The target is an ArpU family phage packaging/lysis transcriptional regulator from Enterococcus.

Target sequence: MIELLNEIDKKASRKNAKKVLNKYRVLEKIAGRKITLQGVEISDMPKGQASHDTLENQIIKRIDAENECLNILEAIDQLADRERKTLKLAFISSNPCTTLQMAYELQYSERSIERIKSNALIQFAYAYKNGELLVWR

Starting nanobody, numbered sequentially along the chain: ELQLVESGGGLVQAGGSLTVSCAASGFMSKIIQSGWSRQAPGKERELVAAIRGNGSTHYADTVKGRFTISRDNAKNTLYLQMNSLKPEDTAMYYCAKRGLGSGTLTEYWGQGTQVTVSG

Co-folded model of the target and the binder:
């Protein structure tokens, strides 16, 4: 009996989880992009220097992106095996998978993949940081 | 597996105060919510108070302002301070924790401690 503790709004909590997970690949590109003085110096000609604040902002953005990617991966690693694999295929892998592709890869029906993904989003919302994605009723 | 044992229940006069405790032992998964429920004779169990992993709290309307949930992570103990007790607070009080272990969301419950408020 799990309804004796404060319940979550599952729909809203899944929505929050999906919003965070959808950012992963963009964050990974920002974090994995080489940010060097050479990249700033490519601005057309060596006429002057990029603003110190602009270079500093790029470095901060890269570090923040790396940290958020790690937070997402850490949460995914706490999930059950099939839920973890499903979220990795959907949101993390270099070649994103549709539901049909995940069904093929993991040998489940599309309906089963939808159920597994729905469960995985809730598990992720619980695991991500101190439950900050959860919407409480 | 996680085991929860409540203590501190007893008989108290209306208007009085009482603190119940919940000691946790065994394997501790990532605990994301802990709380207290109560069940009076002939009534349904009801959530009394909860505390989340981030420290935020929730209280039933019937106990707001009178009850305070807290925890001591060093002692693995959850507390419920009950003030201004009323006969209507008479119930078996159950400790619960919700955790994520091995990817499975599980609720753990204690066996309860009786609180009786005489008026």
């Amino acid at each position: 009996m799990i309804e004796l503790l404060n319940e979550i709004d599952k729909k809203a909590s899944r929505k929050n989880a999906k919003k965070v997970l959808n950012k992963y690949r963009v964050l990974e590109k920002i974090a994995g992009r080489k940010i060097t003085l050479q990249g700033v110096e490519i601005s057309d000609m060596p006429k002057g220097q990029a603003s110190h604040d602009t270079l500093e902002n790029q470095i901060i953005k890269r570090i923040d992106a790396e940290n958020e990617c790690l937070n997402i991966l850490e949460a995914i690693d706490q999930l059950a095996d099939r839920e973890r694999k499903t979220l990795k295929l959907a949101f993390i892998s270099s070649n994103p998978c549709t539901t049909l592709q995940m069904a093929y890869e993991l040998q489940y029906s599309e309906r089963s993949i939808e159920r597994i993904k729905s469960n995985a989003l809730i598990q992720f919302a619980y695991a991500y940081k101190n439950g900050e994605l959860l919407v409480w009723r | 597996e996680l085991q929860l044992v409540e203590s501190g229940g007893g008989l108290v006069q209306a208007g009085g105060s009482l603190t119940v405790s919940c000691a946790a032992s065994g394997f501790m998964s990532k605990i994301i919510q802990s709380g207290w429920s109560r069940q009076a004779p002939g009534k349904e169990r009801e959530l009394v108070a909860a505390i989340r992993g981030n420290g935020s709290t929730h209280y039933a309307d019937t106990v707001k302002g009178r009850f305070t949930i807290s925890r001591d992570n060093a002692k693995n103990t959850l507390y419920l301070q009950m003030n201004s007790l009323k006969p209507e607070d008479t119930a078996m009080y159950y400790c619960a924790k919700r955790g994520l272990g091995s990817g499975t969301l599980t609720e753990y419950w204690g066996q309860g401690t009786q609180v009786t408020v005489s008026g």

All structures and binding effects here are computed rather than measured, and they may be mistaken.

## Step 1: Positions 50, 52 and 98

What would you expect from A50L+R52W+R98L? A decline in predicted binding, so the starting design remains the reference, the best design so far. Its R52 hydrogen-bonds to target N6, and its R98 to that residue's backbone. Losing these bonds may matter, but the variant cannot be placed reliably on the target.

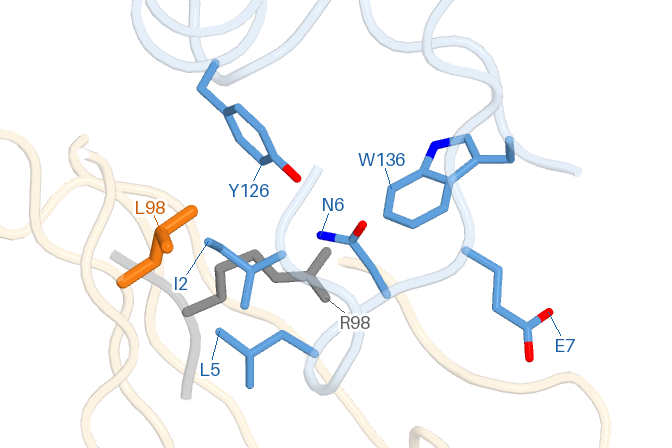
R98L near target L5, N6 and Y126, with the old side chain gray, the new one orange and target residues blue. These views use one predicted model apiece and draw its polar contacts as dashes; only those that persist from model to model count as bonds in the text.

## Step 2: Positions 53 and 102

Would G53R+S102T hurt the nanobody's grip? Yes, modelled binding weakens sharply. Binder G53 only grazes target N130, and binder S102 grazes target Q78 and A80. Arginine might crowd the CDR2 loop, though the variant's structure is too uncertain to tell.

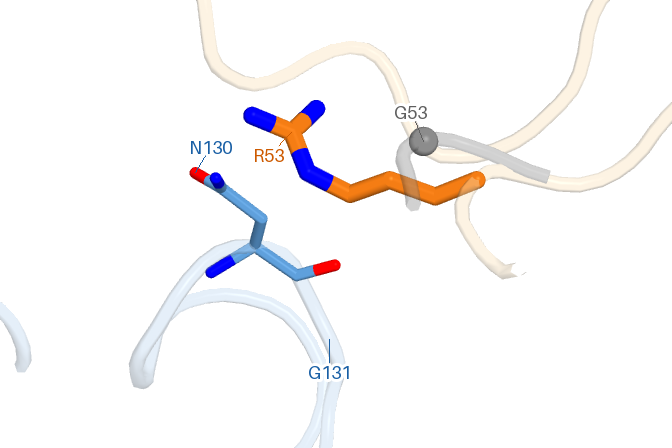
G53R beside target N130 and G131.

## Step 3: Positions 57 and 100

Is T57I+L100F an improvement over the reference? Yes, it is predicted to bind better and becomes the new reference.

In CDR3, L100 rests on target A127, while F100 also reaches target Q78, Q123 and Y126. Neither residue at binder position 57 makes a lasting contact. The broad aromatic ring is therefore the likelier contributor, although the mutations are not tested separately.

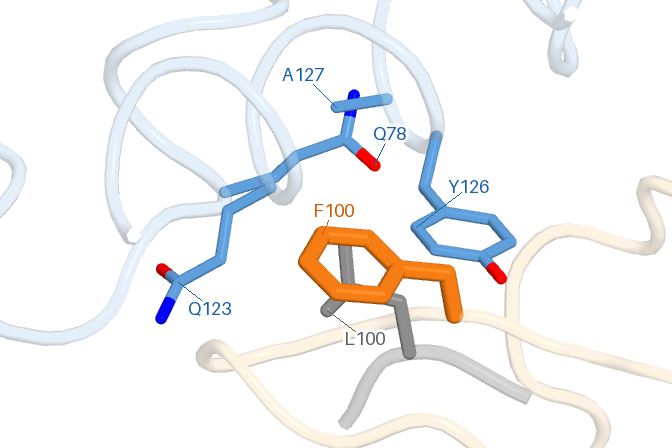
L100F among target Q78, Q123, Y126 and A127.

## Step 4: Positions 32, 33 and 52

What does I32V+Q33I+R52T do to binding? It strengthens it in the prediction, and all three mutations carry forward.

Binder Q33 lies against target L5 and W136, whereas I33 nestles among target L5, I8, Y126 and L134. That greasy patch plausibly suits a hydrocarbon better than an amide. Binder T52 keeps target W136 but gives up the hydrogen bond to N6, and binder V32 keeps target Y126 but loses N130.

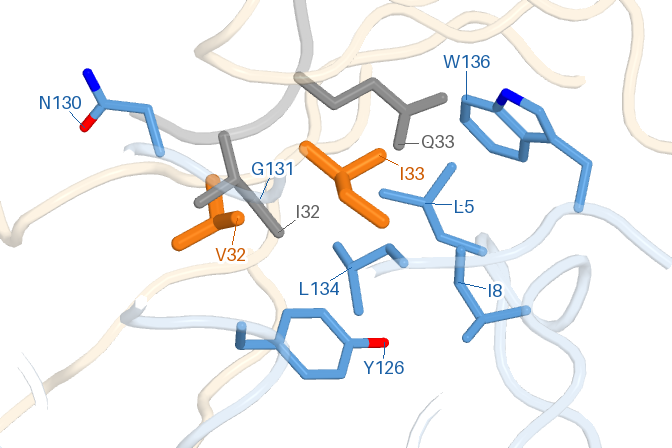
Q33I and I32V with target L5, I8, Y126 and L134.

## Step 5: Positions 98, 100 and 107

Should R98K+F100W+E107R count as a gain in binding? No, the computed loss is large.

Binder K98 forms salt bridges with target E3 and E7, but lacks arginine's packing against target L5 and Y126. Binder R107 hydrogen-bonds to the target backbone at I2 instead of L4 and L5, and binder W100 adds a hydrogen bond to target Q78. The new polar links apparently do not repay what is lost.

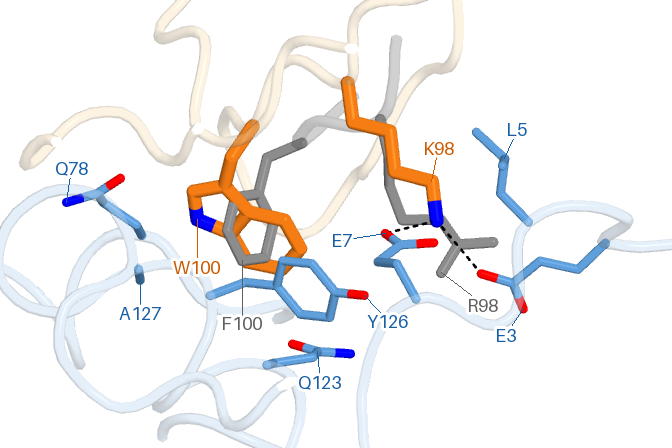
F100W and R98K with target E3, E7, Q78 and Y126.

## Step 6: Positions 57 and 96

If you tried I57N+A96H, what would you anticipate? Modelled binding declines. The binder's small A96 fits against target L4 and L5, while the larger, more polar histidine only brushes L5. Binder position 57 stays at the fringe of target W136 either way, which makes position 96 the likelier cause.

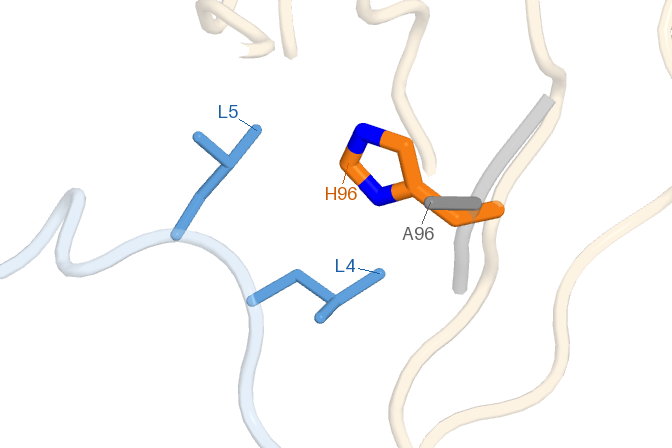
A96H next to target L4 and L5.

## Step 7: Positions 33, 52 and 98

Would I33M+T52L+R98P loosen the binder's hold? Yes, severely, according to the prediction. It replaces binder I33 in the hydrophobic patch, T52 against target W136, and R98 with its salt bridge to target E3. No dependable bound arrangement emerges, so the new contacts are unknown.

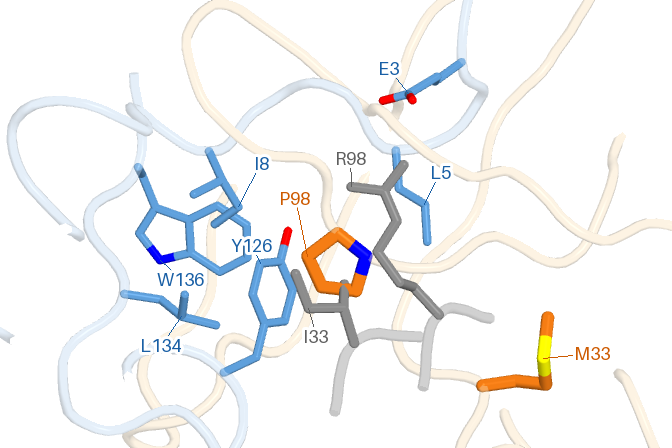
I33M and R98P laid onto the reference's pose, near target E3, L5, I8 and Y126.

## Step 8: Positions 50, 54 and 103

Does A50I+N54F+G103L improve on the reference? No, its predicted binding is far poorer. In the reference, A50 touches target W136, N54 shares a backbone hydrogen bond with target N130, and G103 skims the target around A80. Every replacement adds bulk, so crowding is possible, but there is no trustworthy structure to confirm it.

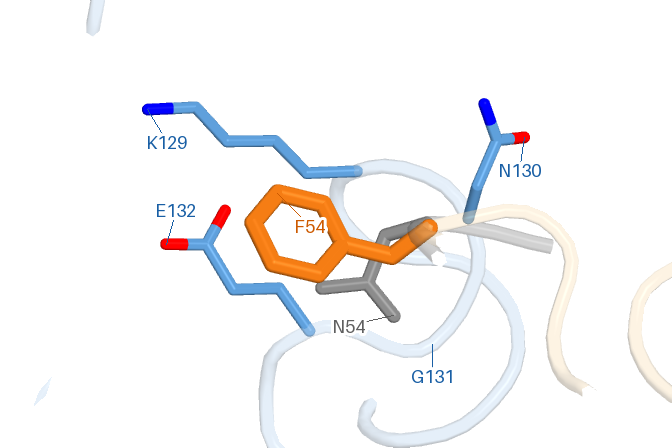
N54F by target K129, N130, G131 and E132.

## Step 9: Positions 52, 54 and 100

How does T52I+N54H+F100N affect binding? It is expected to become much weaker. The binder loses the ring that covers target Y126 and A127, and changes the residues facing target W136 and N130. The variant's placement is unresolved, so contacts cannot apportion the loss.

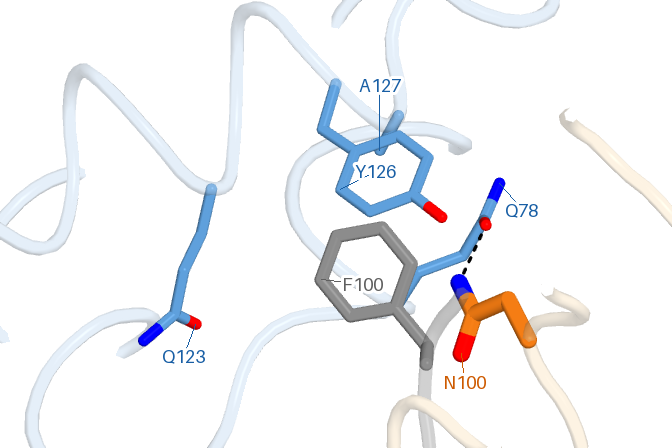
F100N with target Q78, Q123, Y126 and A127.

## Step 10: Positions 33, 100 and 103

Is I33V+F100L+G103E a gain-of-binding variant? No, it loses heavily in the model. The shorter binder V33 picks up target W136 but no longer reaches I8 or L134. Binder L100 trades target Y126 for Q78, and binder E103 hardly meets target A80. Thinner hydrophobic coverage is a reasonable explanation.

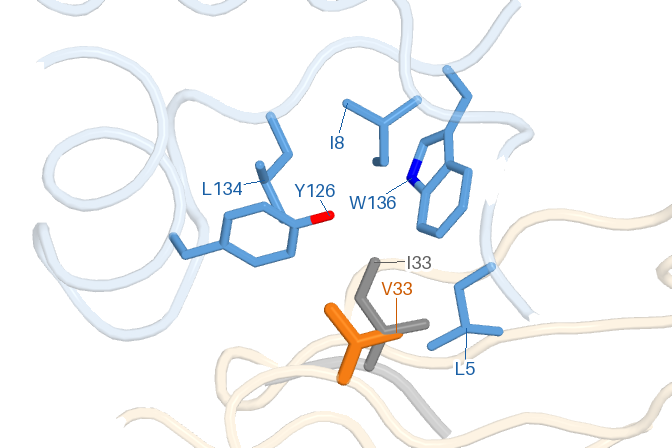
I33V amid target L5, I8, Y126, L134 and W136.

## Step 11: Positions 57, 98 and 105

What would you expect of I57P+R98P+L105Y? A steep drop in predicted binding. Binder P98 contacts target L4 and Y126 but cannot form the salt bridge to E3. Binder Y105 stays on target Y126, and binder P57 remains peripheral. The binder also loses V32's contact with target Y126 and N54's backbone bond to target N130, perhaps because the prolines reshape its loops.

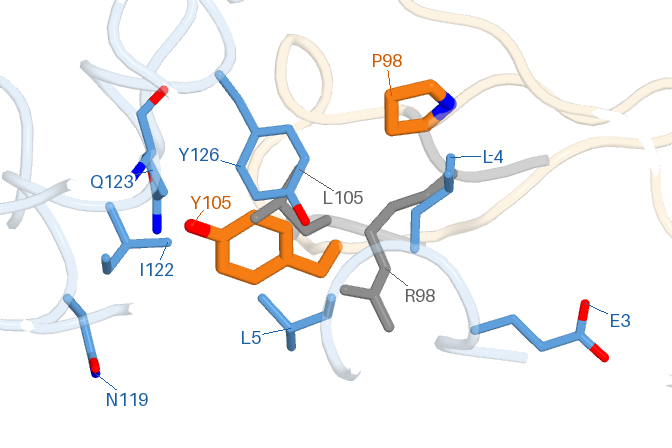
R98P and L105Y near target E3, L4, Q123 and Y126.

## Step 12: Positions 32, 56 and 98

Would V32I+S56T+R98N hurt the grip? No, it improves in the prediction, and this variant becomes the reference.

Binder N98 gives up the salt bridge to target E3, but sits against target L4 and Y126 and hydrogen-bonds to that tyrosine. Binder I32 regains target N130, while binder T56 loses serine's hydrogen bond to target W136. A compact amide may suit the spot beside the tyrosine, though its share of the gain is not isolated.

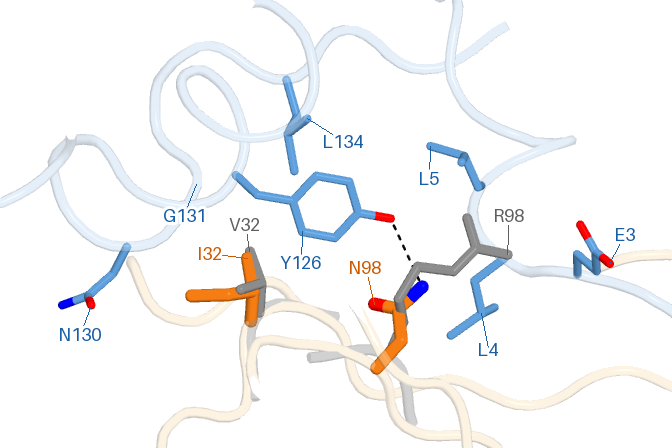
R98N and V32I with target E3, L4, Y126 and N130.

## Step 13: Positions 30, 96 and 100

Is K30Y+A96M+F100N better than the new reference? No, computed binding falls a long way. Binder Y30 lacks lysine's hydrogen bonds to target Q78 and N130. Binder F100 spans target Q78, L79, Q123, Y126 and A127, a surface the small, polar N100 scarcely reaches. Binder M96 keeps the contact with target L4, so the visible losses lie mainly at the other two sites.

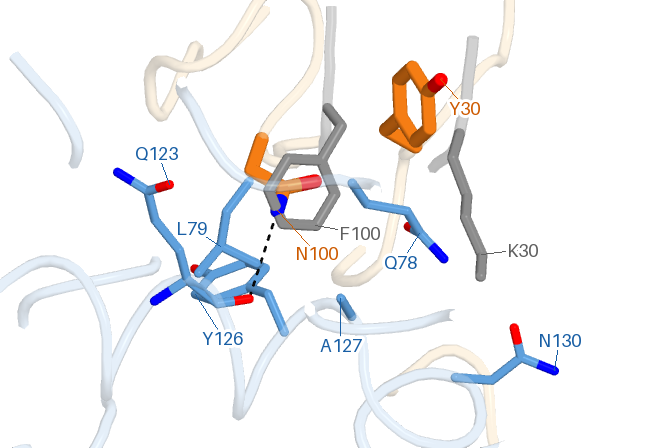
F100N and K30Y with target Q78, Y126, A127 and N130.

## Step 14: Positions 32, 33 and 98

What consequence does I32Q+I33M+N98L have? Predicted binding becomes far weaker. Binder L98 touches more of the target's N-terminus but cannot hydrogen-bond to target Y126. Binder M33 loses target L134, and binder Q32 exchanges contact with target N130 for a hydrogen bond to Q78. Extra hydrophobic contact seems a poor substitute for the earlier fit.

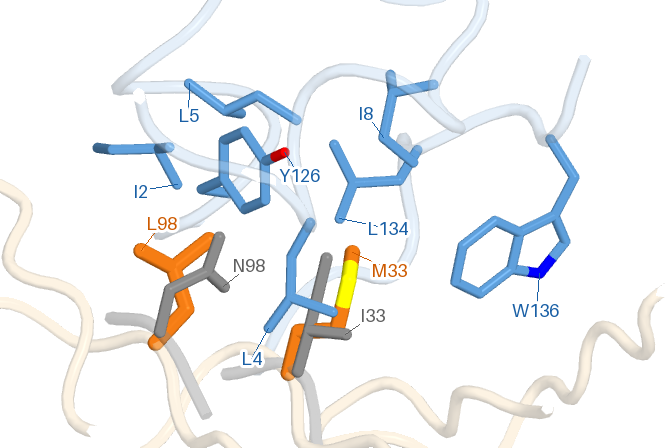
I33M and N98L among target I2, L4, L5, Y126 and L134.

## Step 15: Positions 32, 58 and 100

Does I32M+H58I+F100Y gain binding? No, a large loss is predicted. The mutations alter binder I32 on target Y126, H58 on target W136, and the F100 ring, which acquires a hydroxyl. Without a credible bound structure, the cause stays open.

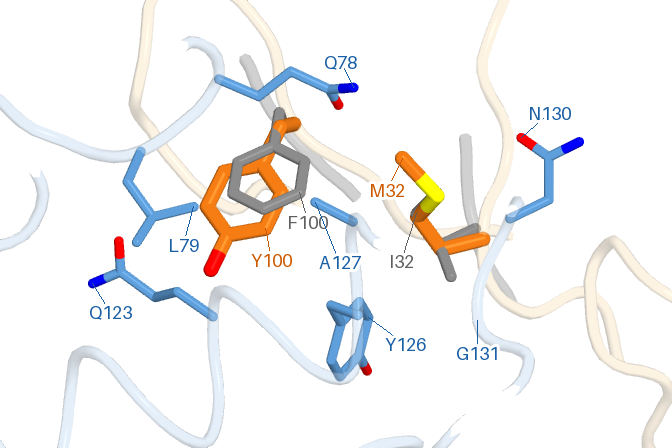
F100Y and I32M near target Q78, Q123, Y126 and N130.

## Step 16: Positions 54 and 103

What outcome would you anticipate for N54V+G103E? A decline in modelled binding. Binder V54 leans on target N130 and E132, but the backbone hydrogen bond to N130 disappears, as does binder K30's bond to the same residue. Binder E103, like glycine, only grazes target A80. The lost hydrogen bonds may account for the decline.

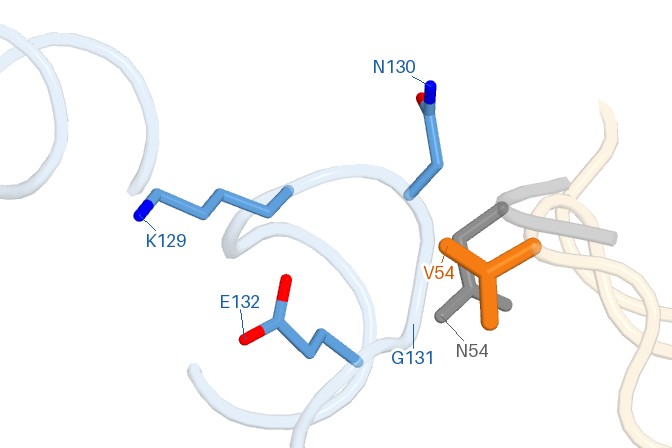
N54V alongside target N130 and E132.

## Step 17: Positions 32, 58 and 100

Would I32K+H58F+F100H weaken the hold? Yes, greatly, by the model's estimate. It puts a charge where binder I32 meets target Y126, makes the ring at binder position 100 more polar, and swaps the ring facing target W136. The added polarity could be costly, but the complex is too uncertain to say.

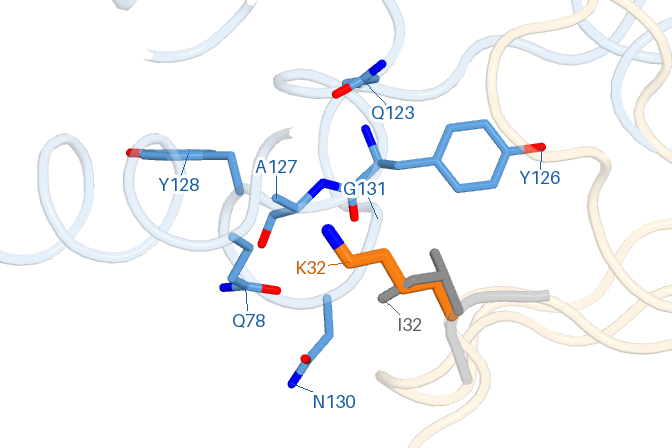
I32K laid onto the reference's pose, near target Y126, A127 and N130.

## Step 18: Positions 98 and 100

Is N98Y+F100L an improvement? No, it is predicted to bind much less well. Binder Y98 lies against target L4 and L5, losing both the packing and the hydrogen bond with target Y126. Binder L100 retains target Y126 and A127 but not Q78, L79 or Q123. Binder I33 also leaves target Y126, suggesting that the disturbance spreads beyond CDR3.

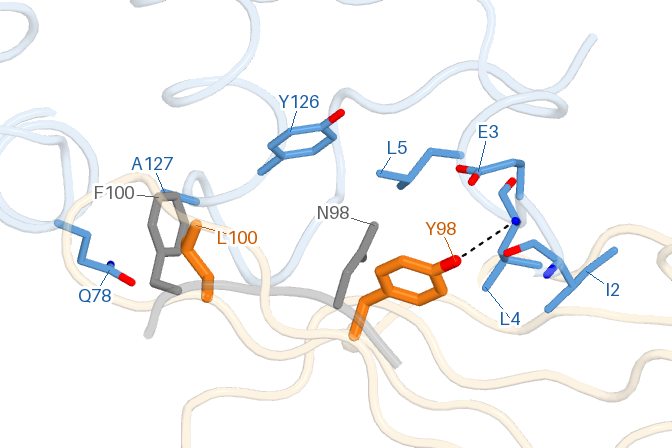
F100L and N98Y with target L4, L5, Q78, Y126 and A127.

## What the predictions favor

The best design overall comes from step 12. It differs from the start by Q33I+R52T+S56T+T57I+R98N+L100F and is predicted to bind far better, with a confidently modelled interface.

Its sequence: ELQLVESGGGLVQAGGSLTVSCAASGFMSKIIISGWSRQAPGKERELVAAITGNGTIHYADTVKGRFTISRDNAKNTLYLQMNSLKPEDTAMYYCAKNGFGSGTLTEYWGQGTQVTVSG

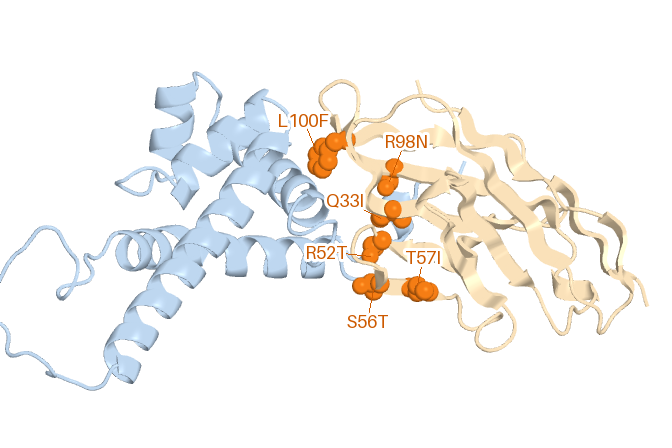
The whole final complex, with the target pale blue, the binder pale orange and side chains that differ from the start as orange spheres.

The predictions favor a binder that surrounds target Y126 and covers the neighboring hydrophobic surface. That means isoleucine at binder position 33 for the patch formed by target L4, I8, Y126, L134 and W136, phenylalanine at 100 to span target Q78 and A127, and a compact, hydrogen-bonding asparagine at 98. Binder L105 and a branched hydrophobic residue at 32 add further contact with the tyrosine.

Around this core, the favored design holds target N130 through binder K30 and the backbones of G53 and N54. Binder A50, T52 and H58 meet target W136, while binder E107 hydrogen-bonds to the backbone of target L4.

The predictions disfavor variants that enlarge the binder's small A50, G53, A96 or G103, replace I33, N54 or F100, or put proline, leucine or tyrosine at 98. Because every step changes several residues at once, these single-position preferences remain inferences.